The target was a response regulator from Cyanobacteriota.

Target sequence: MVTSPSSTADGQLRIVVVEDDRGNRLFFADYLTYSGFRVLALPHGLDLQQHLKEFQPHLLLLDLGLPEIDGYTLLKQLRASDLWQHLPVIVVSGYAFAEDQQRALALGAQQYLVKPIALQQLTQAIHTVVRSPG

Starting minibinder sequence: GVTVEELEKMTAEEVAEVAEGSSLDEIWEIAYNVIFESSEAVRNGAEGLPEKREKYADQFEALANVALRRFGAEKIKPLLHHLKEEVERLRQ

The two are predicted to dock like this:
Amino acid sequence: MVTSPSSTADGQLRIVVVEDDRGNRLFFADYLTYSGFRVLALPHGLDLQQHLKEFQPHLLLLDLGLPEIDGYTLLKQLRASDLWQHLPVIVVSGYAFAEDQQRALALGAQQYLVKPIALQQLTQAIHTVVRSPG
Amino acid sequence: GVTVEELEKMTAEEVAEVAEGSSLDEIWEIAYNVIFESSEAVRNGAEGLPEKREKYADQFEALANVALRRFGAEKIKPLLHHLKEEVERLRQ
């Protein structure tokens, strides 16, 4: 299959997922692993930057409605960070209003995907954003 | 593909019929949509939640049975594990 990620072992993408809902979090981790990605799934954004340092992801999937520290605040913190200001971020959120989308994009998210997501759209967005981070 | 709204109206038998004609990627999509709908029903305190939980569990079980038969346990191991775990959770 030529369309398997041409980013095989030496190009395998590492994805961090931050999602508080256990069912969605575990599902995304399993689906993205099935799709050829290496995945670290976190239930909240506490210690996010330490996890990023240890895992060295190519992309972050970030829910906005997180407990403790919401996704907007996490995104601001990442963009203020010398280490992580350029990390590609796709927001995956149940918030469907244009204001939420505009706010996330203005804070530096590369794309905004509204749940429920077409899973092919998710994998496509990951590949698009990683190839053209911005 | 089958939308979340369509799945809400479908029986487990109807889900199995769609899964019979689906690629493995499409079966992952169906599973995701059921997970999303079940999570939203719990989050929003949906009316009739015990009956809905059983319906969702039946849908997951139907998906697992079709996927296992068509693709074999080894190829679908992570999906099968997840579907079985969701069935257990929903039927508690």

Binding was never measured, and all structures and outcomes described here were computed by structure prediction.

## Mutant 1: R89→Y

With R89→Y in binder helix 5, the first mutant scored far above the starting design and became the incumbent. The arginine had placed its positive charge near target R22, whereas the tyrosine rested against that residue. Binder H82 also gained contact with target D30. Relief of charge repulsion was the likeliest source of the improvement.

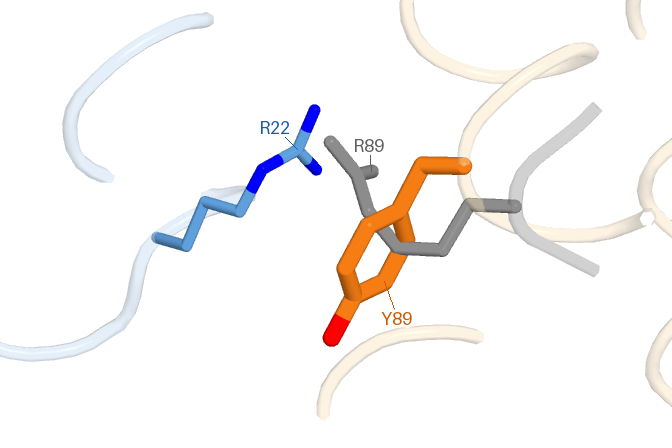
R89→Y beside target R22, with the old side chain in gray, the new one in orange and the target in blue. Throughout, dashed lines are the polar contacts of just the one model drawn; a bond that most other predictions lack is treated as absent in the text.

## Mutant 2: Y32→D

Y32→D, in binder helix 3, was predicted to weaken binding greatly and was discarded. The tyrosine had nestled among target F27, F28, P116, I117 and L119 and hydrogen-bonded to the I117 backbone. Aspartate reached only F27, and several contacts shifted elsewhere. A charged carboxylate was probably costly to bury in such hydrophobic surroundings.

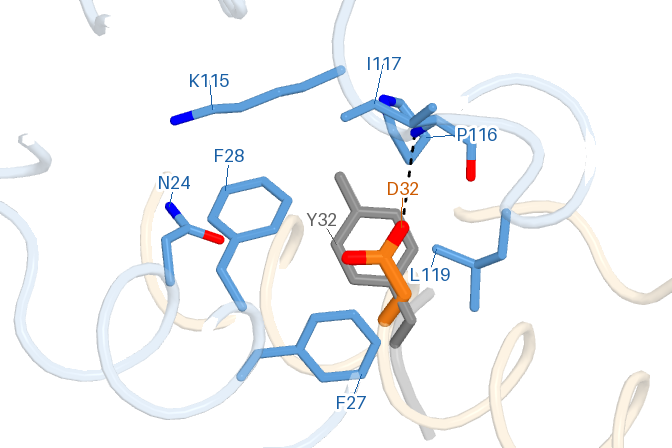
Y32→D among target F27, F28, P116, I117 and L119.

## Mutant 3: W28→F

The helix 3 change W28→F ranked worse than the incumbent, so tryptophan stayed. Phenylalanine preserved the contacts with target F27, Y31 and Y34 but no longer touched D30. The larger indole ring appeared useful for its reach, at least in this sequence background.

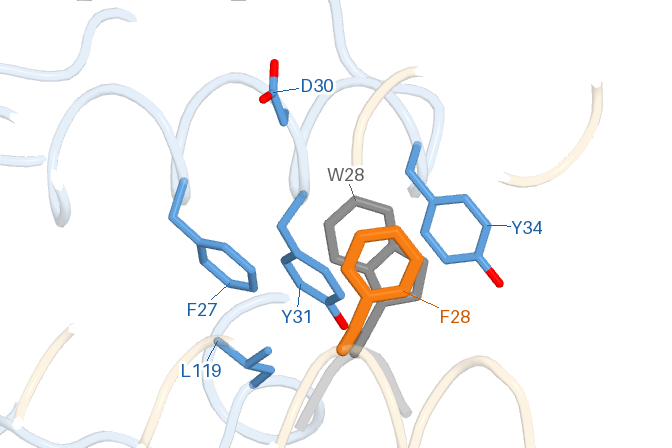
W28→F with target F27, D30, Y31 and Y34.

## Mutant 4: E29→M

Computed binding held steady with E29→M in helix 3, and the change was not kept. Methionine lay against target A118 and L119, as glutamate had, but gave up the hydrogen bond to the L119 backbone. Its greater hydrophobicity may have offset that loss.

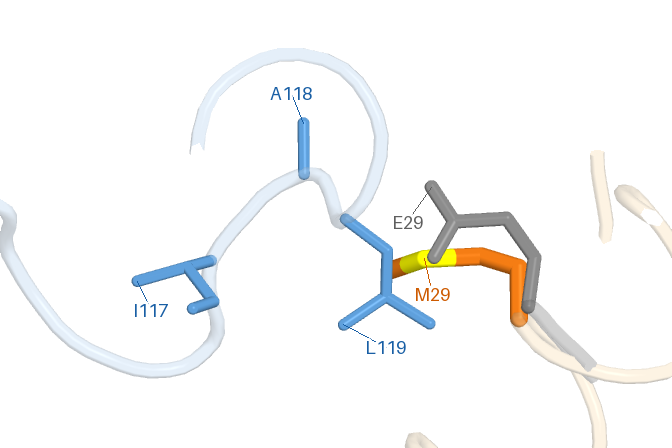
E29→M next to target I117, A118 and L119.

## Mutant 5: E29→Q

At the same position, E29→Q outperformed the incumbent in silico and was carried forward with R89→Y. Glutamine lost contact with target A118 but still touched L119, and it hydrogen-bonded to the backbone of I117 as well as that of L119. An amide can both donate and accept hydrogen bonds, which plausibly suited this exposed backbone. The methionine result suggested that removing the charge was not sufficient.

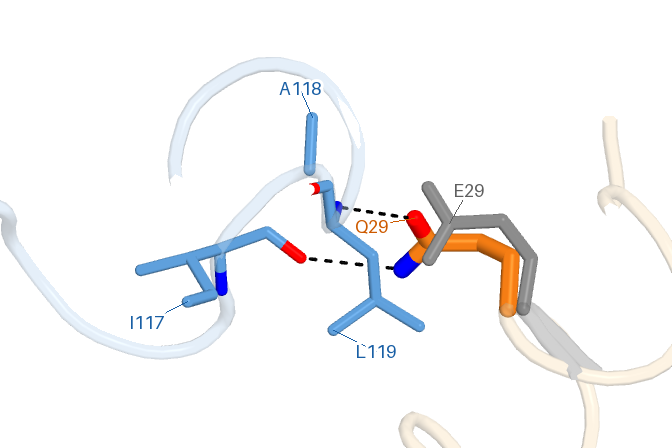
E29→Q alongside target I117, A118 and L119.

## Mutant 6: F36→Q

F36→Q, further along helix 3, ranked about level with the incumbent and was set aside. The phenyl ring had leaned on target K115 and P116, while glutamine instead formed a hydrogen bond to target N24. The two arrangements seemed to be of similar value.

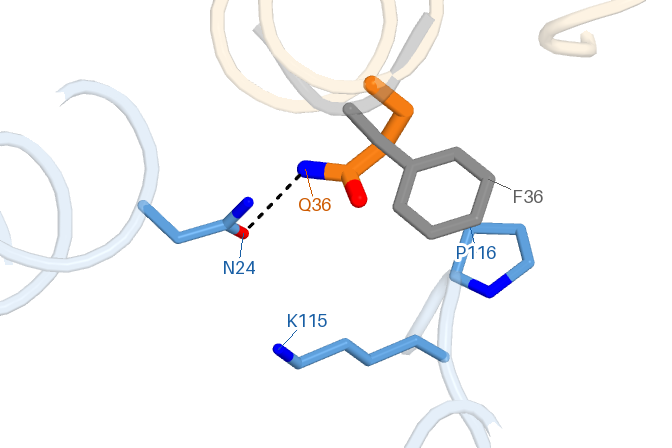
F36→Q with target N24, K115 and P116.

## Mutant 7: F36→Y

The change F36→Y had no appreciable effect on predicted binding, and phenylalanine remained. Tyrosine met the same target residues, K115 and P116, and its added hydroxyl found no hydrogen-bond partner on the target.

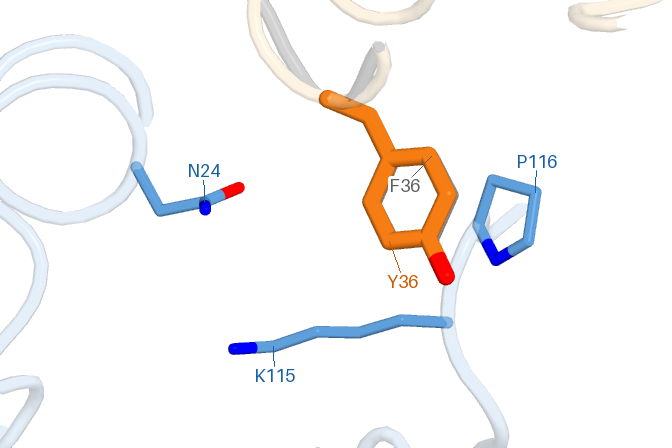
F36→Y near target N24, K115 and P116.

## Mutant 8: I35→T

Computed binding went up with I35→T in helix 3, which joined R89→Y and E29→Q in the incumbent. Isoleucine had touched target G23, N24 and F27, but threonine touched only G23, so the local contacts did not explain the gain.

In binder helix 5, however, P78 and H81 came into contact with target D30, and H81 gained a hydrogen bond to it while H82 lost one. The smaller residue may have let the binder settle differently. The same shift around D30 had accompanied Y32→D, so it was no guarantee of improvement.

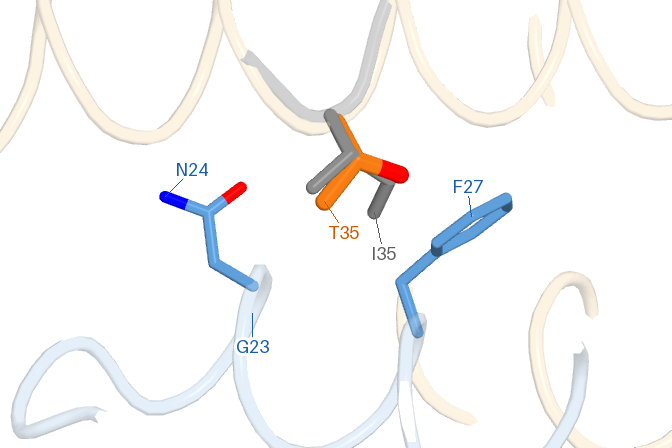
I35→T facing target G23, N24 and F27.

## Mutant 9: P78→V

A mutant carrying P78→V in helix 5 scored on a par with the incumbent and was not adopted. Valine contacted target D30 and Y34 just as proline had, suggesting that either small nonpolar residue could serve.

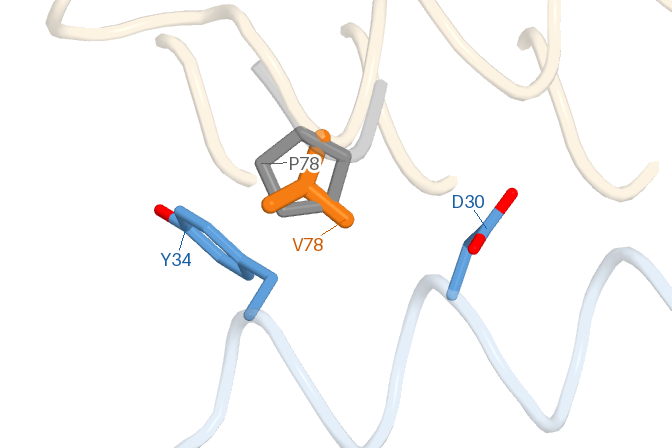
P78→V beside target D30 and Y34.

## Mutant 10: W28→F

Applied to the incumbent that now contained Q29 and T35, W28→F left the ranking essentially unchanged, and tryptophan was retained. Phenylalanine again kept target F27, Y31 and Y34 and lost D30, but this time binder H82 gained a hydrogen bond to the target F27 backbone. That bond, or the added helix 5 contacts with D30, may have compensated for a change that had earlier been unfavorable.

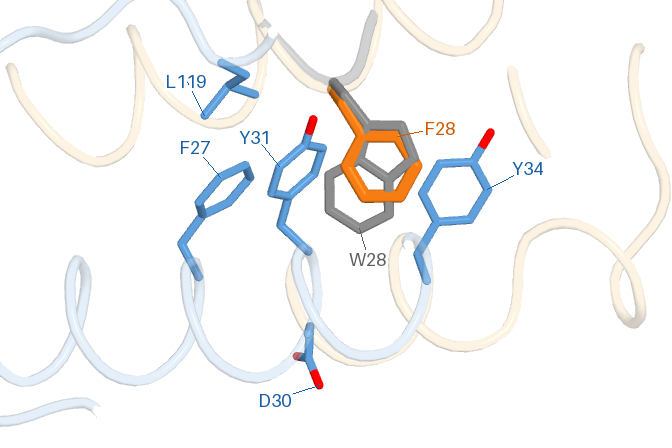
W28→F among target F27, D30, Y31, Y34 and L119.

## Mutant 11: P78→Y

P78→Y matched the incumbent in silico and did not replace it. Tyrosine extended to target T33 while maintaining proline's contacts with D30 and Y34. Covering more of this target helix brought no evident benefit.

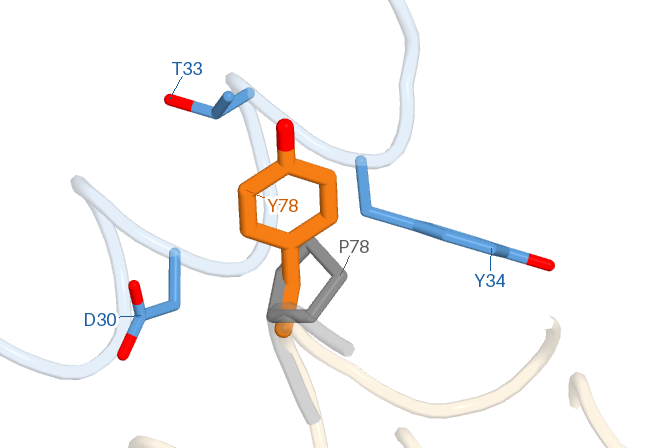
P78→Y with target D30, T33 and Y34.

## Mutant 12: Y89→H

Y89→H was predicted neither to strengthen nor to weaken binding, so tyrosine stayed. Histidine likewise rested against target R22 and added a hydrogen bond to it. Because histidine is mostly uncharged at neutral pH, the result supported the inference that avoiding a positive charge mattered more here than the identity of the ring.

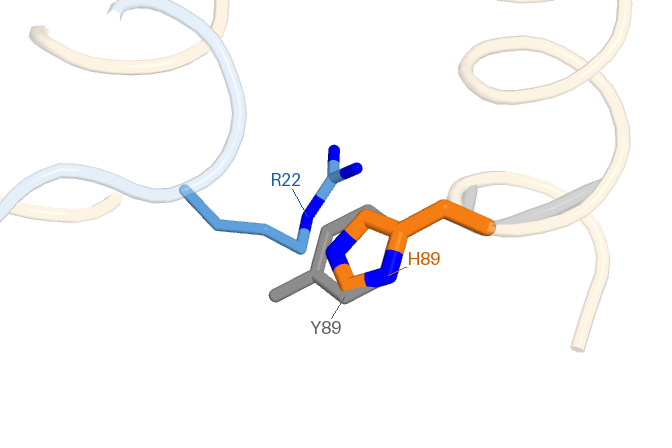
Y89→H next to target R22.

## Mutant 13: V4→W

In binder helix 1, V4→W scored about the same as the incumbent and was dropped. Both side chains touched only target P116, and the much larger tryptophan found no additional partner.

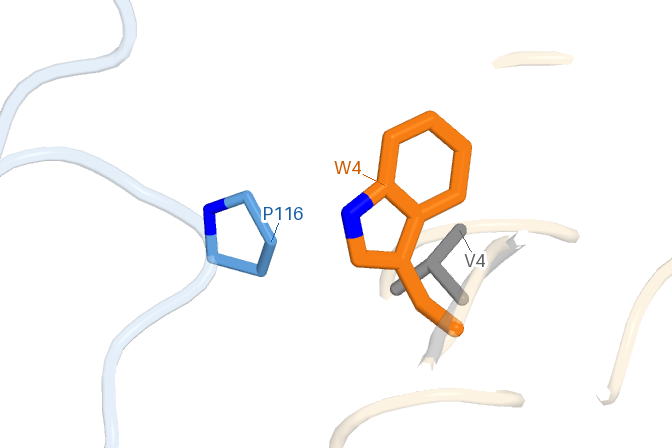
V4→W beside target P116.

## Mutant 14: Y32→V

Computed binding stayed about level after Y32→V, which was not carried forward. Valine retained target F27 and L119 but lost F28, P116 and I117, including the backbone hydrogen bond. Elsewhere, binder T35 reached target N24, and binder H82 hydrogen-bonded to the F27 backbone.

The contrast with Y32→D suggested that nonpolar character mattered more at this position than size or the tyrosine hydroxyl, although the two changes were made in different incumbents.

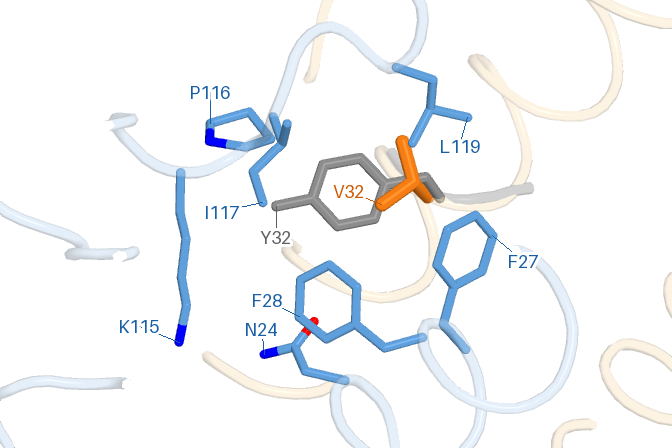
Y32→V among target F27, F28, P116, I117 and L119.

## Mutant 15: P78→I

The P78→I mutant ranked neither better nor worse, leaving proline in place. Like tyrosine, isoleucine added target T33 to the existing contacts with D30 and Y34. The position appeared tolerant of uncharged side chains of quite different shapes.

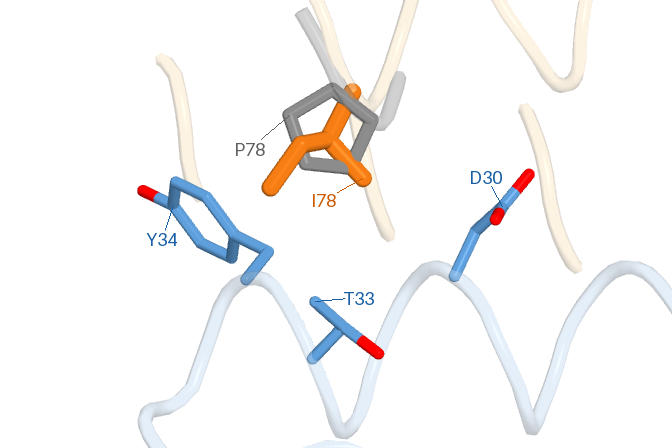
P78→I near target D30, T33 and Y34.

## Mutant 16: E85→Y

With E85→Y in helix 5, in silico performance was comparable to that of the incumbent, which was kept. Glutamate had lain against target L26, and tyrosine touched both L26 and R22. The added contact may have been balanced by the loss of a negative charge near the target arginine.

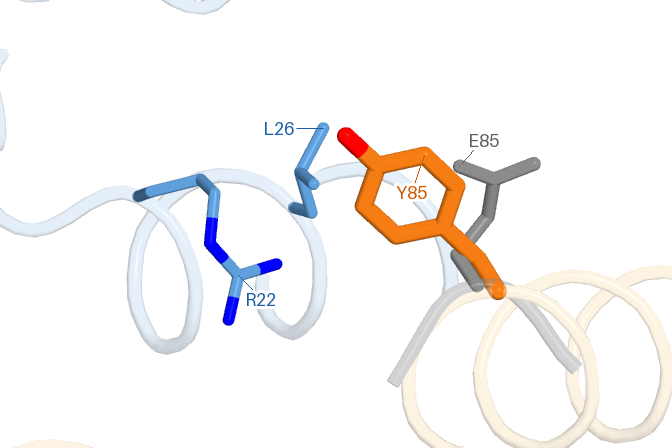
E85→Y with target R22 and L26.

## Mutant 17: A31→V

A31→V in binder helix 3 made no clear difference to predicted binding and was not retained. Alanine had only grazed target F27, and valine made fuller contact. Several binder residues already surrounded that ring, perhaps leaving little to gain.

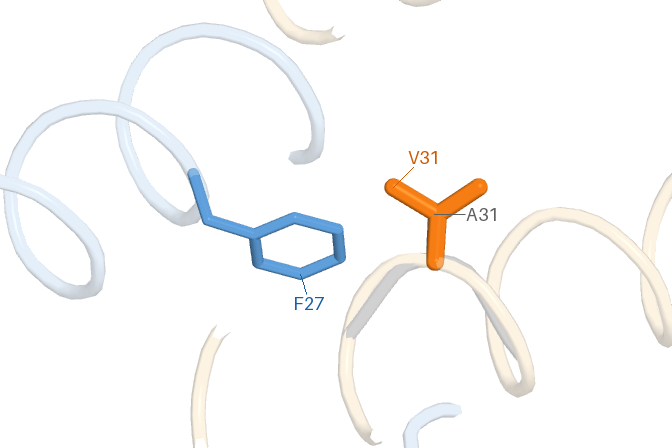
A31→V facing target F27.

## The final design and the target's preferences

The best design overall was mutant 8, which combined R89→Y, E29→Q and I35→T. It ranked far better than the starting design, and its interface was predicted with confidence.

Final sequence: GVTVEELEKMTAEEVAEVAEGSSLDEIWQIAYNVTFESSEAVRNGAEGLPEKREKYADQFEALANVALRRFGAEKIKPLLHHLKEEVEYLRQ

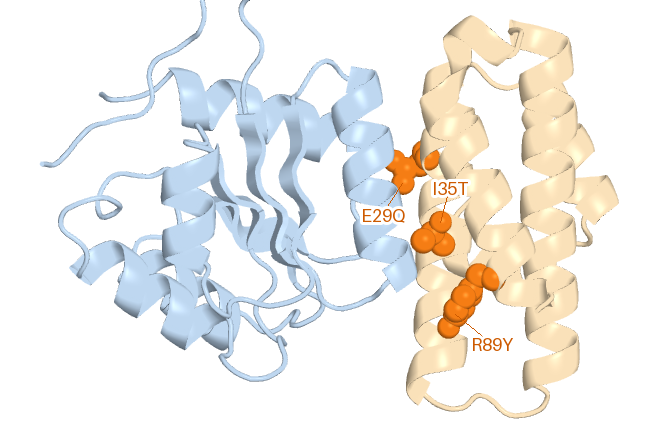
The final complex, with the target in pale blue, the binder in pale orange and the side chains changed by E29→Q, I35→T and R89→Y as orange spheres.

Binder helix 3 carried the center of the modelled interface. W28 covered target F27, D30, Y31 and Y34, while Y32 bridged target F27 and F28 to P116, I117 and L119. The predictions favored an aromatic residue at binder position 28, with tryptophan the safer choice, and a largely nonpolar residue at 32. They also favored glutamine at 29, paired with the backbone of target I117 and L119, and threonine over isoleucine at 35, opposite target G23. Binder L24 touched target Y34 and binder S39 hydrogen-bonded to target D21, but neither was varied.

Helix 5 engaged the target's charged residues, with H81 and H82 meeting target D30 and E86 forming a salt bridge to target R22. Beside that arginine, the predictions favored an uncharged ring, tyrosine or histidine, at binder position 89.

Extra bulk at binder positions 4, 31, 78 and 85 brought no computed advantage, and position 36 accepted either an aromatic ring or an amide. The features that the predictions most clearly disfavored were misplaced charges: a positive side chain at 89 beside target R22, and a carboxylate at 32 in the hydrophobic patch around target F27.